Side-chain changes in an antibody against an NTF2 family protein

The binder covers a surface built from several loops, two helical stretches and a little of one strand, where nonpolar side chains lie among acidic ones. This surface belongs to a nuclear transport factor 2 (NTF2) family protein from Actinomycetota.

Target: MPLDLPYPDDDDRSARAASLRSRDAVQAGDKERWLSLFTEDAVVADPVGPSVFDEVGDGHRGPDAIAAFWDAAIAPNSVHMDIYRSHAGANQVANVATVTTTLGDGSQAEIDIVAVYTIDETSGLIESMRAYWEMSAMRFRPAPTD

Starting antibody Fv: VH: QVQLQESGPGLVKPSETLSLTCTVSGFNIEHGLLHWVRQAPGKGLEWLGVILVDIYESYNTPFTSRLTISVDTSKNQFSLKLSSVTAADTAVYYCARSLMNAIDHWGQGTLVTVSS VL: EIVLTQSPDFQSVTPKEKVTITCRASQSVKIDLHWYQQKPDQSPKLLIKHASSLESGIPSRFSGSGSGTDFTLTINSLEAEDAATYYCQQSFASPWTFGQGTKLEIK

The two are predicted to dock like this:
Amino acid sequence: MPLDLPYPDDDDRSARAASLRSRDAVQAGDKERWLSLFTEDAVVADPVGPSVFDEVGDGHRGPDAIAAFWDAAIAPNSVHMDIYRSHAGANQVANVATVTTTLGDGSQAEIDIVAVYTIDETSGLIESMRAYWEMSAMRFRPAPTD
Amino acid sequence: QVQLQESGPGLVKPSETLSLTCTVSGFNIEHGLLHWVRQAPGKGLEWLGVILVDIYESYNTPFTSRLTISVDTSKNQFSLKLSSVTAADTAVYYCARSLMNAIDHWGQGTLVTVSS
Amino acid sequence: EIVLTQSPDFQSVTPKEKVTITCRASQSVKIDLHWYQQKPDQSPKLLIKHASSLESGIPSRFSGSGSGTDFTLTINSLEAEDAATYYCQQSFASPWTFGQGTKLEIK
């Protein structure tokens, strides 16, 4: 059963709050709002390591690289994330989640992930987002008929 | 530095199978989206298909019955077989890699002539 | 499948002038549209990815714009070396497709 996590108050600077703001912006397709959640030198690694999104696997660092990742991976699609477990410690949170991506032809790709967010405690902005998942575990489904 | 190089026969007889190999250096093909694209003389670019090793493959609609893309990871190579060729299959054939869904590296291309 | 239609097919151009090439998709491809340059007897080269992002190493005189169905490639101050054929390509849905090409020649 996915957790029913309430949307955080504006002054909540926890890592869990930052992760929920990120999910909400991604699900809304709101690029400007999503980019505003990161520090100037933030890193996004999704997935961590070499992949079709990241040749070397060092992550997407800074606003231009993070925006390029959005344009390639998020913008063409509709993304939904169900969080099943959320474990906070210090300025970090680890979320156990399933991401469902609806592709341009209406088919879906589903993947189980662990996403770790690290925040700057003063601003509540994300310093890094690292998602752990393997392409070979992706589940593909045809477009729903309903 | 990423490099892709096509190799194979430049002349194929009608009704036979066109077979090409792409040799890749500078990246591990297990992490790449790998494409074949062709261009008939004086014409535009035609996407043939894509493979992501052991995970995904898709072919352009006219080719689904005669085109196979295969991979040899031990040699860092991927290959094209196009069966039952005609003169309409005469083209320059490119292998290519995409990153972030944009085709950022292309082989130098090899002309294959189908001659009756 | 998604058809990409470029305009014009051919254009004779003068150096230093601004050149605009358009690409129209038969249905929305959002921003999943890329531009390539192909010089005679050469492989295509990626110029612009995701409608407007300039590929590393490409001169800043090239720019791209648009979303959905209507896209534009602009060369702001044409140089002689820009004589080539230009293609748009969508990666929004399989099969991936190219436009028919736009050939630019120097007057």
């Amino acid at each position: 059963m996915p957790l029913d996590l309430p949307y955080p108050d504006d002054d909540d600077r926890s890592a869990r709050a930052a992760s929920l703001r990120s999910r909400d912006a991604v699900q809304a397709g709101d690029k400007e709002r999503w980019l505003s959640l990161f520090t100037e030198d933030a890193v996004v690694a999704d997935p961590v390591g070499p992949s079709v999104f990241d040749e070397v696997g060092d992550g997407h660092r800074g606003p231009d690289a993070i925006a390029a990742f959005w344009d390639a991976a998020i913008a063409p699609n509709s993304v939904h994330m169900d969080i099943y477990r959320s474990h906070a410690g210090a300025n970090q949170v680890a979320n156990v989640a399933t991401v469902t991506t609806t592709l341009g032809d209406g088919s879906q790709a589903e993947i189980d992930i662990v996403a770790v967010y690290t925040i700057d405690e003063t601003s509540g902005l994300i310093e890094s987002m690292r998602a752990y998942w393997e392409m070979s575990a992706m589940r593909f489904r045809p477009a729903p008929t309903d | 530095q990423v490099q892709l190089q096509e190799s194979g026969p430049g002349l194929v007889k009608p009704s036979e199978t066109l077979s090409l190999t792409c040799t890749v250096s500078g990246f591990n093909i297990e992490h790449g989206l790998l494409h074949w694209v062709r261009q008939a003389p004086g014409k535009g670019l035609e996407w043939l298909g894509v493979i992501l090793v052991d995970i995904y493959e898709s072919y352009n609609t006219p080719f689904t019955s005669r085109l196979t893309i295969s991979v040899d990871t031990s040699k860092n190579q991927f290959s094209l077989k196009l069966s039952s060729v005609t003169a309409a299959d005469t083209a320059v054939y490119y292998c290519a890699r995409s990153l972030m869904n944009a085709i950022d590296h292309w082989g130098q291309g090899t002309l294959v002539t189908v001659s009756s | 499948e998604i058809v990409l239609t470029q305009s014009p097919d051919f254009q004779s151009v003068t150096p230093k002038e601004k050149v605009t090439i358009t690409c129209r998709a038969s249905q929305s491809v959002k921003i999943d549209l890329h531009w390539y340059q192909q010089k005679p007897d050469q492989s295509p080269k990626l110029l612009i990815k995701h409608a407007s992002s300039l590929e590393s190493g490409i001169p800043s005189r090239f720019s791209g714009s648009g979303s959905g169905t209507d896209f534009t490639l602009t060369i702001n101050s044409l140089e002689a070396e820009d004589a080539a054929t230009y293609y748009c390509q969508q990666s929004f849905a399989s099969p991936w497709t190219f436009g028919q090409g736009t050939k630019l020649e120097i007057k």

Binder residues carry H: for the heavy chain or L: for the light chain, and target residues have no prefix. Numbering is sequential along each chain and follows no antibody scheme. Every structure and every outcome labelled Prediction is computed, and none comes from an experiment.

1. H:I55, in CDR-H2, rests against M135 and S136. What happens when H:I55V shortens it by one carbon? Prediction: The modelled interaction gets stronger, and this variant becomes the running best. Valine meets M135 and F140, and neighbouring H:Y56 also reaches F140. The smaller side chain may let the loop settle against that ring.

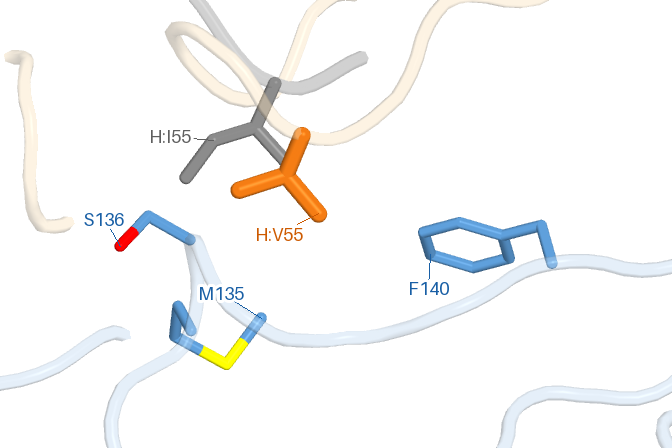
H:I55V beside M135, S136 and F140, with the old side chain gray, the new one orange and target residues blue. Only one of the repeated predictions is pictured each time, with dashes for its possible hydrogen bonds; the description keeps to bonds found in a majority of the models.

2. L:K30 lies against P76, and L:A93 against D105. How do L:K30W and L:A93H fare together? Prediction: The pair is predicted to impair binding severely. No reliable placement emerges for the new residues, so contacts cannot explain the loss or assign it to either mutation.

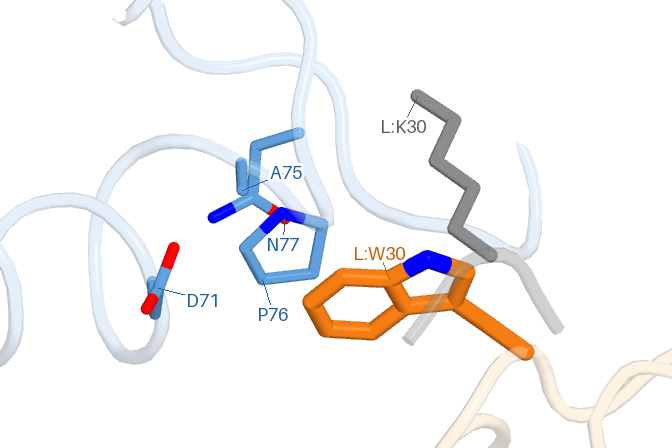
L:K30W with D71, A75, P76 and N77.

3. H:H31 touches P50 and S51 and shares a backbone hydrogen bond with V52, while H:R97 forms a salt bridge with E55. What follows from H:H31I with H:R97Y? Prediction: Modelled binding hardly changes, and the running best stands. Isoleucine keeps S51, tyrosine only grazes E55, and H:F27 now meets E55, perhaps offsetting the lost bridge.

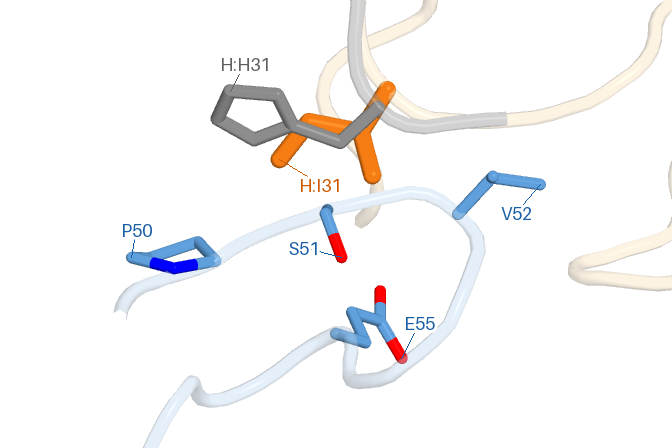
H:H31I with P50, S51, V52 and E55.

4. H:N101, in CDR-H3, only brushes A72. What does H:N101W do? Prediction: It is predicted to diminish binding. Tryptophan contacts F53 and A72 and hydrogen-bonds to the A72 backbone, but H:M100 loses its packing against V52. The added bulk may gain its contacts at a neighbour's expense.

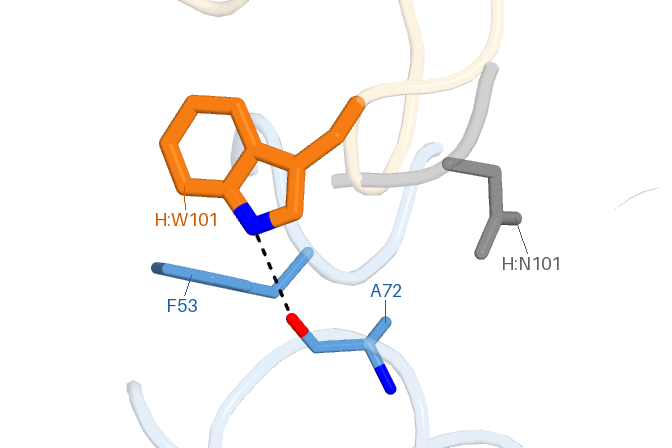
H:N101W beside F53 and A72.

5. L:D32, in CDR-L1, sits against P76. What comes of L:D32A? Prediction: It is predicted to boost binding greatly and joins the running best. Alanine still touches P76, while H:L52 gains V52 and L:A93 gains G104. A carboxylate is costly to shield from water and proline offers it no partner, so a methyl group probably suits this spot better.

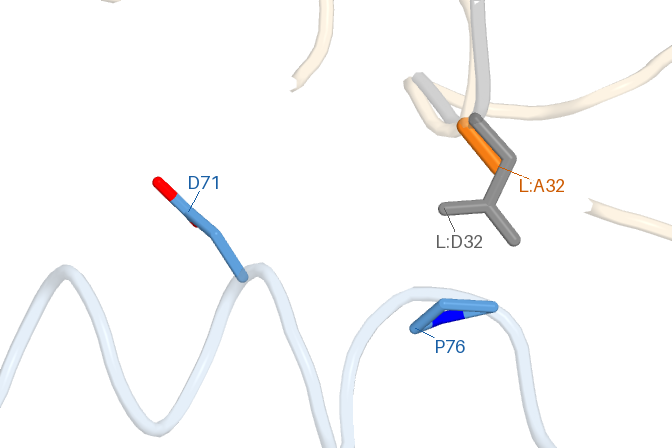
L:D32A with D71 and P76.

6. L:I31 contacts D71 and A75, while L:F92 covers P76 and G104 and shares a backbone hydrogen bond with G104. What about L:I31Y with L:F92V? Prediction: The modelled interaction gets much weaker. Tyrosine finds no lasting contact, and valine retains only the backbone bond. Lost packing is the likely cause, though this step cannot divide it between the two sites.

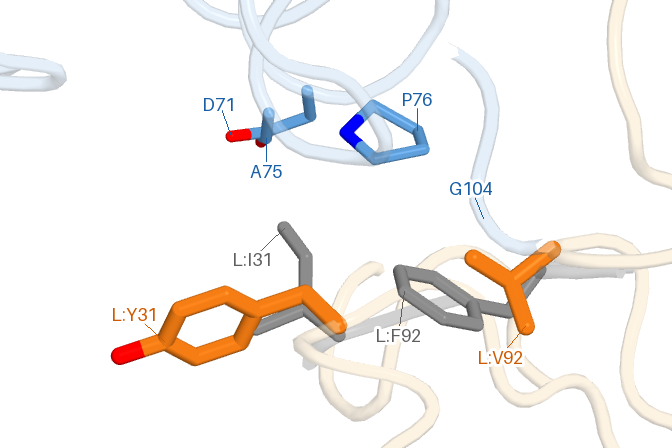
L:I31Y and L:F92V with D71, A75, P76 and G104.

7. H:M100 nestles against V52, F53 and A72, its backbone hydrogen-bonded to that of V52. Does H:M100L matter? Prediction: Computed binding stays about level, and methionine is retained. Leucine lacks the backbone bond but touches the same residues plus A73, suggesting that either nonpolar side chain can fill this space.

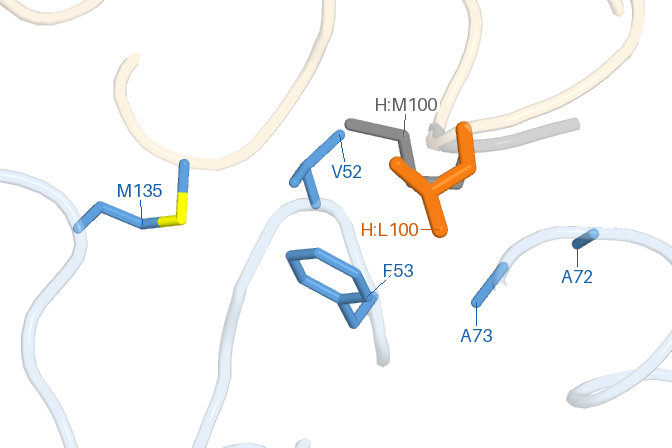
H:M100L with V52, F53, A72, A73 and M135.

8. L:I31 lies along D71 and A75, and L:H50 along D71 and A72. What results from L:I31K with L:H50V? Prediction: Together they are predicted to diminish binding sharply. The new lysine sits near the target's own K31, and valine keeps only D71. L:K30 gains a hydrogen bond to the A75 backbone, but H:L52 loses V52 and L:A32 loses P76. Charge repulsion and reduced packing may both contribute.

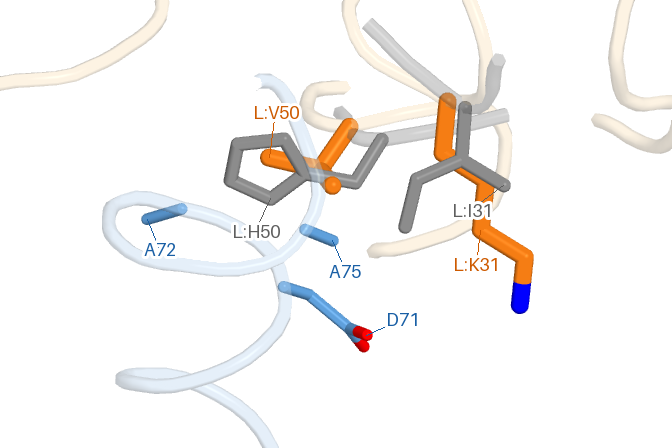
L:I31K and L:H50V with D71, A72 and A75.

9. Neither H:S98 nor L:S91 touches the target consistently. What should we expect from H:S98E with L:S91A? Prediction: The pair is predicted to improve binding, and both enter the running best. Neither new residue makes a lasting contact, yet H:L33 gains V52 and H:M100 gains H60 and A68. An indirect effect on loop shape is plausible, arising from either mutation or both.

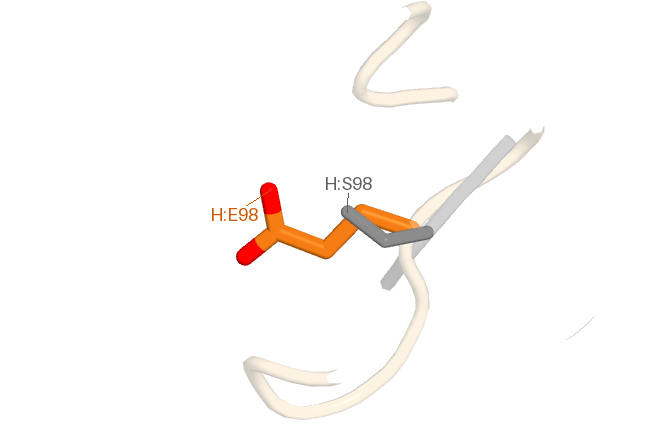
H:S98E, with no target residue close enough to be drawn.

10. H:V55 now meets M135, S136 and F140, and H:N101 meets A72. How does the interface respond to H:V55Y with H:N101M? Prediction: The modelled interaction weakens. Tyrosine loses F140 while methionine adds F53, and hydrogen bonds from L:K30 to the N77 backbone and L:H50 to the D71 backbone disappear. Extra bulk at either site may shift the binder.

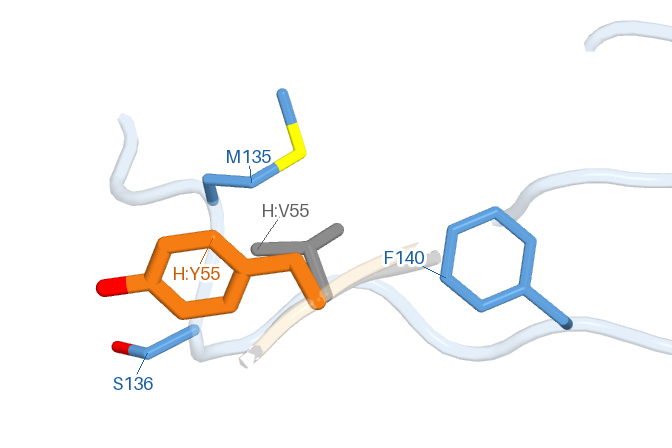
H:V55Y beside M135, S136 and F140.

11. H:G26 skims E55, and H:H31 rests on P50 and S51. What do H:G26R and H:H31T bring? Prediction: Expected binding is much the same, and neither is kept. Arginine finds no stable partner, and threonine only brushes S51 and V52. This part of CDR-H1 seems to contribute little.

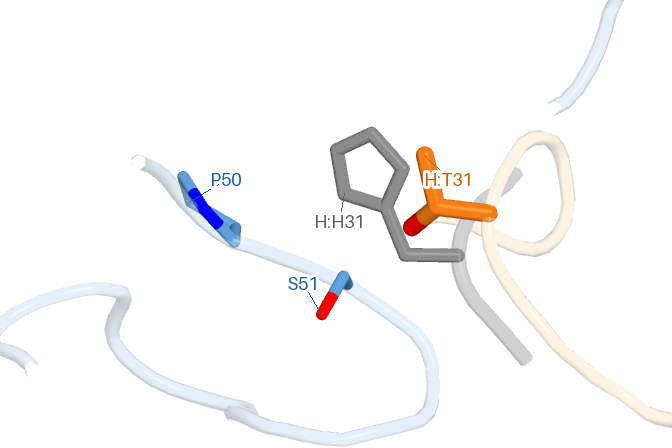
H:H31T with P50 and S51.

12. H:L99 leans on V52 and E55. What if H:L99Y puts a ring there? Prediction: The modelled interaction holds steady, so leucine stays. Tyrosine contacts F53, D54 and E55 and hydrogen-bonds to the E55 backbone, while H:M100 loses A68 and its backbone bond to V52. Gains and losses appear to cancel.

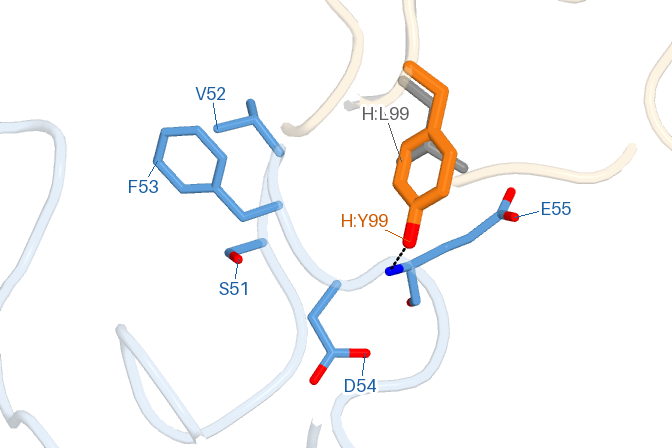
H:L99Y along the target loop from S51 to E55.

13. L:F92 lies over P76 and G104, and L:A93 over G104 and D105. Where do L:F92H and L:A93F lead? Prediction: They are predicted to impair binding heavily. Histidine hydrogen-bonds to the P76 backbone, but both new side chains rest only against G104. L:A32 loses P76, and L:K30 loses its bond to N77. The new polar contact probably cannot replace nonpolar cover of the proline.

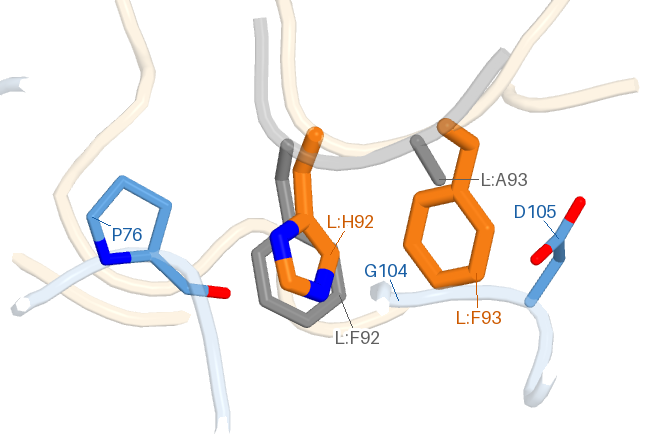
L:F92H and L:A93F with P76, G104 and D105.

14. H:H31 touches P50 and S51, while L:H50 touches D71 and A72 and hydrogen-bonds to the D71 backbone. What is the effect of H:H31F with L:H50N? Prediction: Little changes in computed binding, and the running best remains. Phenylalanine preserves both contacts, asparagine merely rests against D71, and L:K30 loses its bond to N77. Neither histidine appears essential.

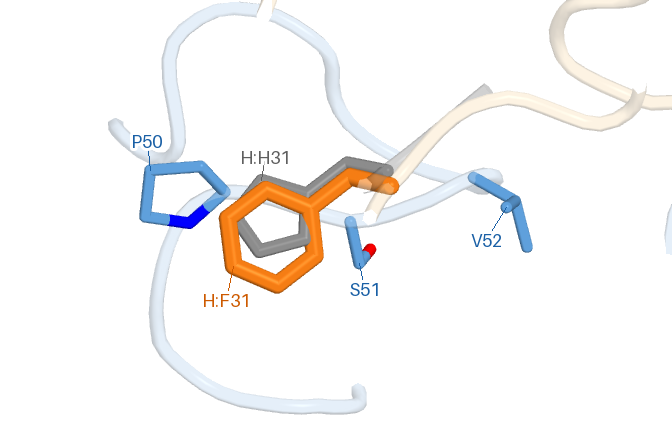
H:H31F with P50, S51 and V52.

15. Return to H:L99, against V52 and E55. How does H:L99F compare? Prediction: Modelled binding is about equal, and leucine is again retained. Phenylalanine spans V52 through E55, but the backbone bond between H:M100 and V52 goes. As with tyrosine, a broader footprint seems to be an even trade.

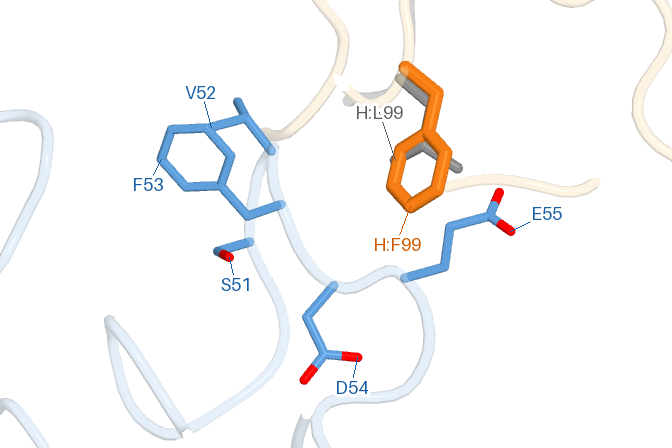
H:L99F beside target residues S51 to E55.

16. With H:L99 on V52 and E55, and H:N101 on A72, what comes of H:L99W plus H:N101M? Prediction: The modelled interaction gets far weaker. Tryptophan spans V52 through E55 and methionine keeps A72, but H:M100 loses H60, A68 and its backbone bond to V52. Two enlarged neighbours may pull it out of place, though their separate effects are unknown.

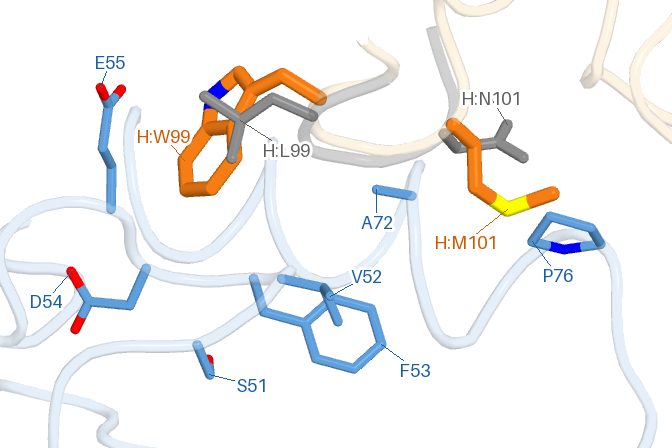
H:L99W and H:N101M with S51 to E55, A72 and P76.

17. H:N101 sits against A72. What does H:N101D, similar in shape but charged, do? Prediction: This mutation is predicted to diminish binding. Aspartate keeps A72, while L:K30 loses its bond to N77. Taken with step 4, this suggests that the site prefers a side chain both compact and neutral.

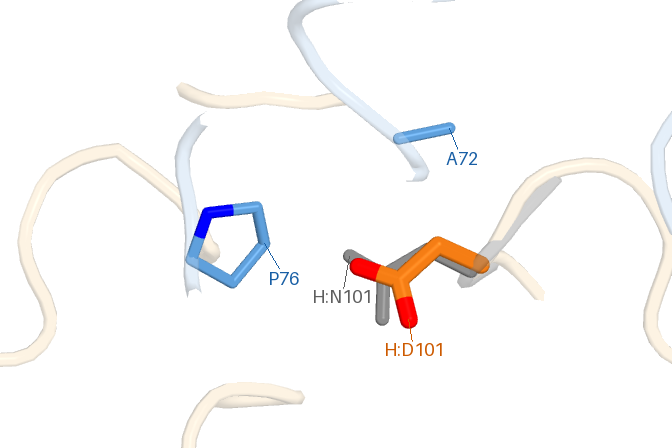
H:N101D with A72 and P76.

The best design overall comes from step 9 and carries H:I55V, H:S98E, L:D32A and L:S91A. It is predicted to bind far better than the start, with a confidently modelled interface.

Final design: VH: QVQLQESGPGLVKPSETLSLTCTVSGFNIEHGLLHWVRQAPGKGLEWLGVILVDVYESYNTPFTSRLTISVDTSKNQFSLKLSSVTAADTAVYYCARELMNAIDHWGQGTLVTVSS VL: EIVLTQSPDFQSVTPKEKVTITCRASQSVKIALHWYQQKPDQSPKLLIKHASSLESGIPSRFSGSGSGTDFTLTINSLEAEDAATYYCQQAFASPWTFGQGTKLEIK

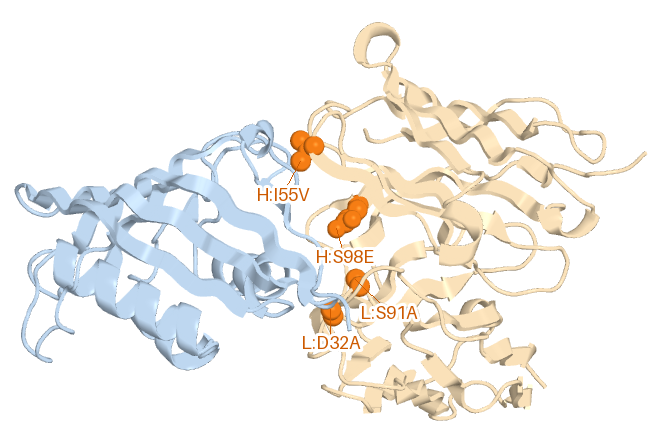
The whole final complex, with the target pale blue, the binder pale orange and side chains that differ from the start as orange spheres.

What does this target want from a binder? The predictions favor a nonpolar side chain at H:100, methionine or leucine, against F53 and A72, with compact, neutral H:N101 beside it and leucines H:L33, H:L52 and H:L99 around V52. Near M135 and F140, they favor a small valine at H:55 next to H:Y56. On the light chain, they favor alanine over aspartate at L:32 against P76. Paired mutations also support keeping nonpolar L:I31, aromatic L:F92 and small L:A93, and combining H:E98 with L:A91.

H:31 tolerates variety, and H:99 accepts phenylalanine or tyrosine without predicted gain. The changes to avoid are negative charge at L:32 or H:101, bulk that disturbs H:M100, loss of nonpolar cover on P76 and, less certainly, positive charge at L:31.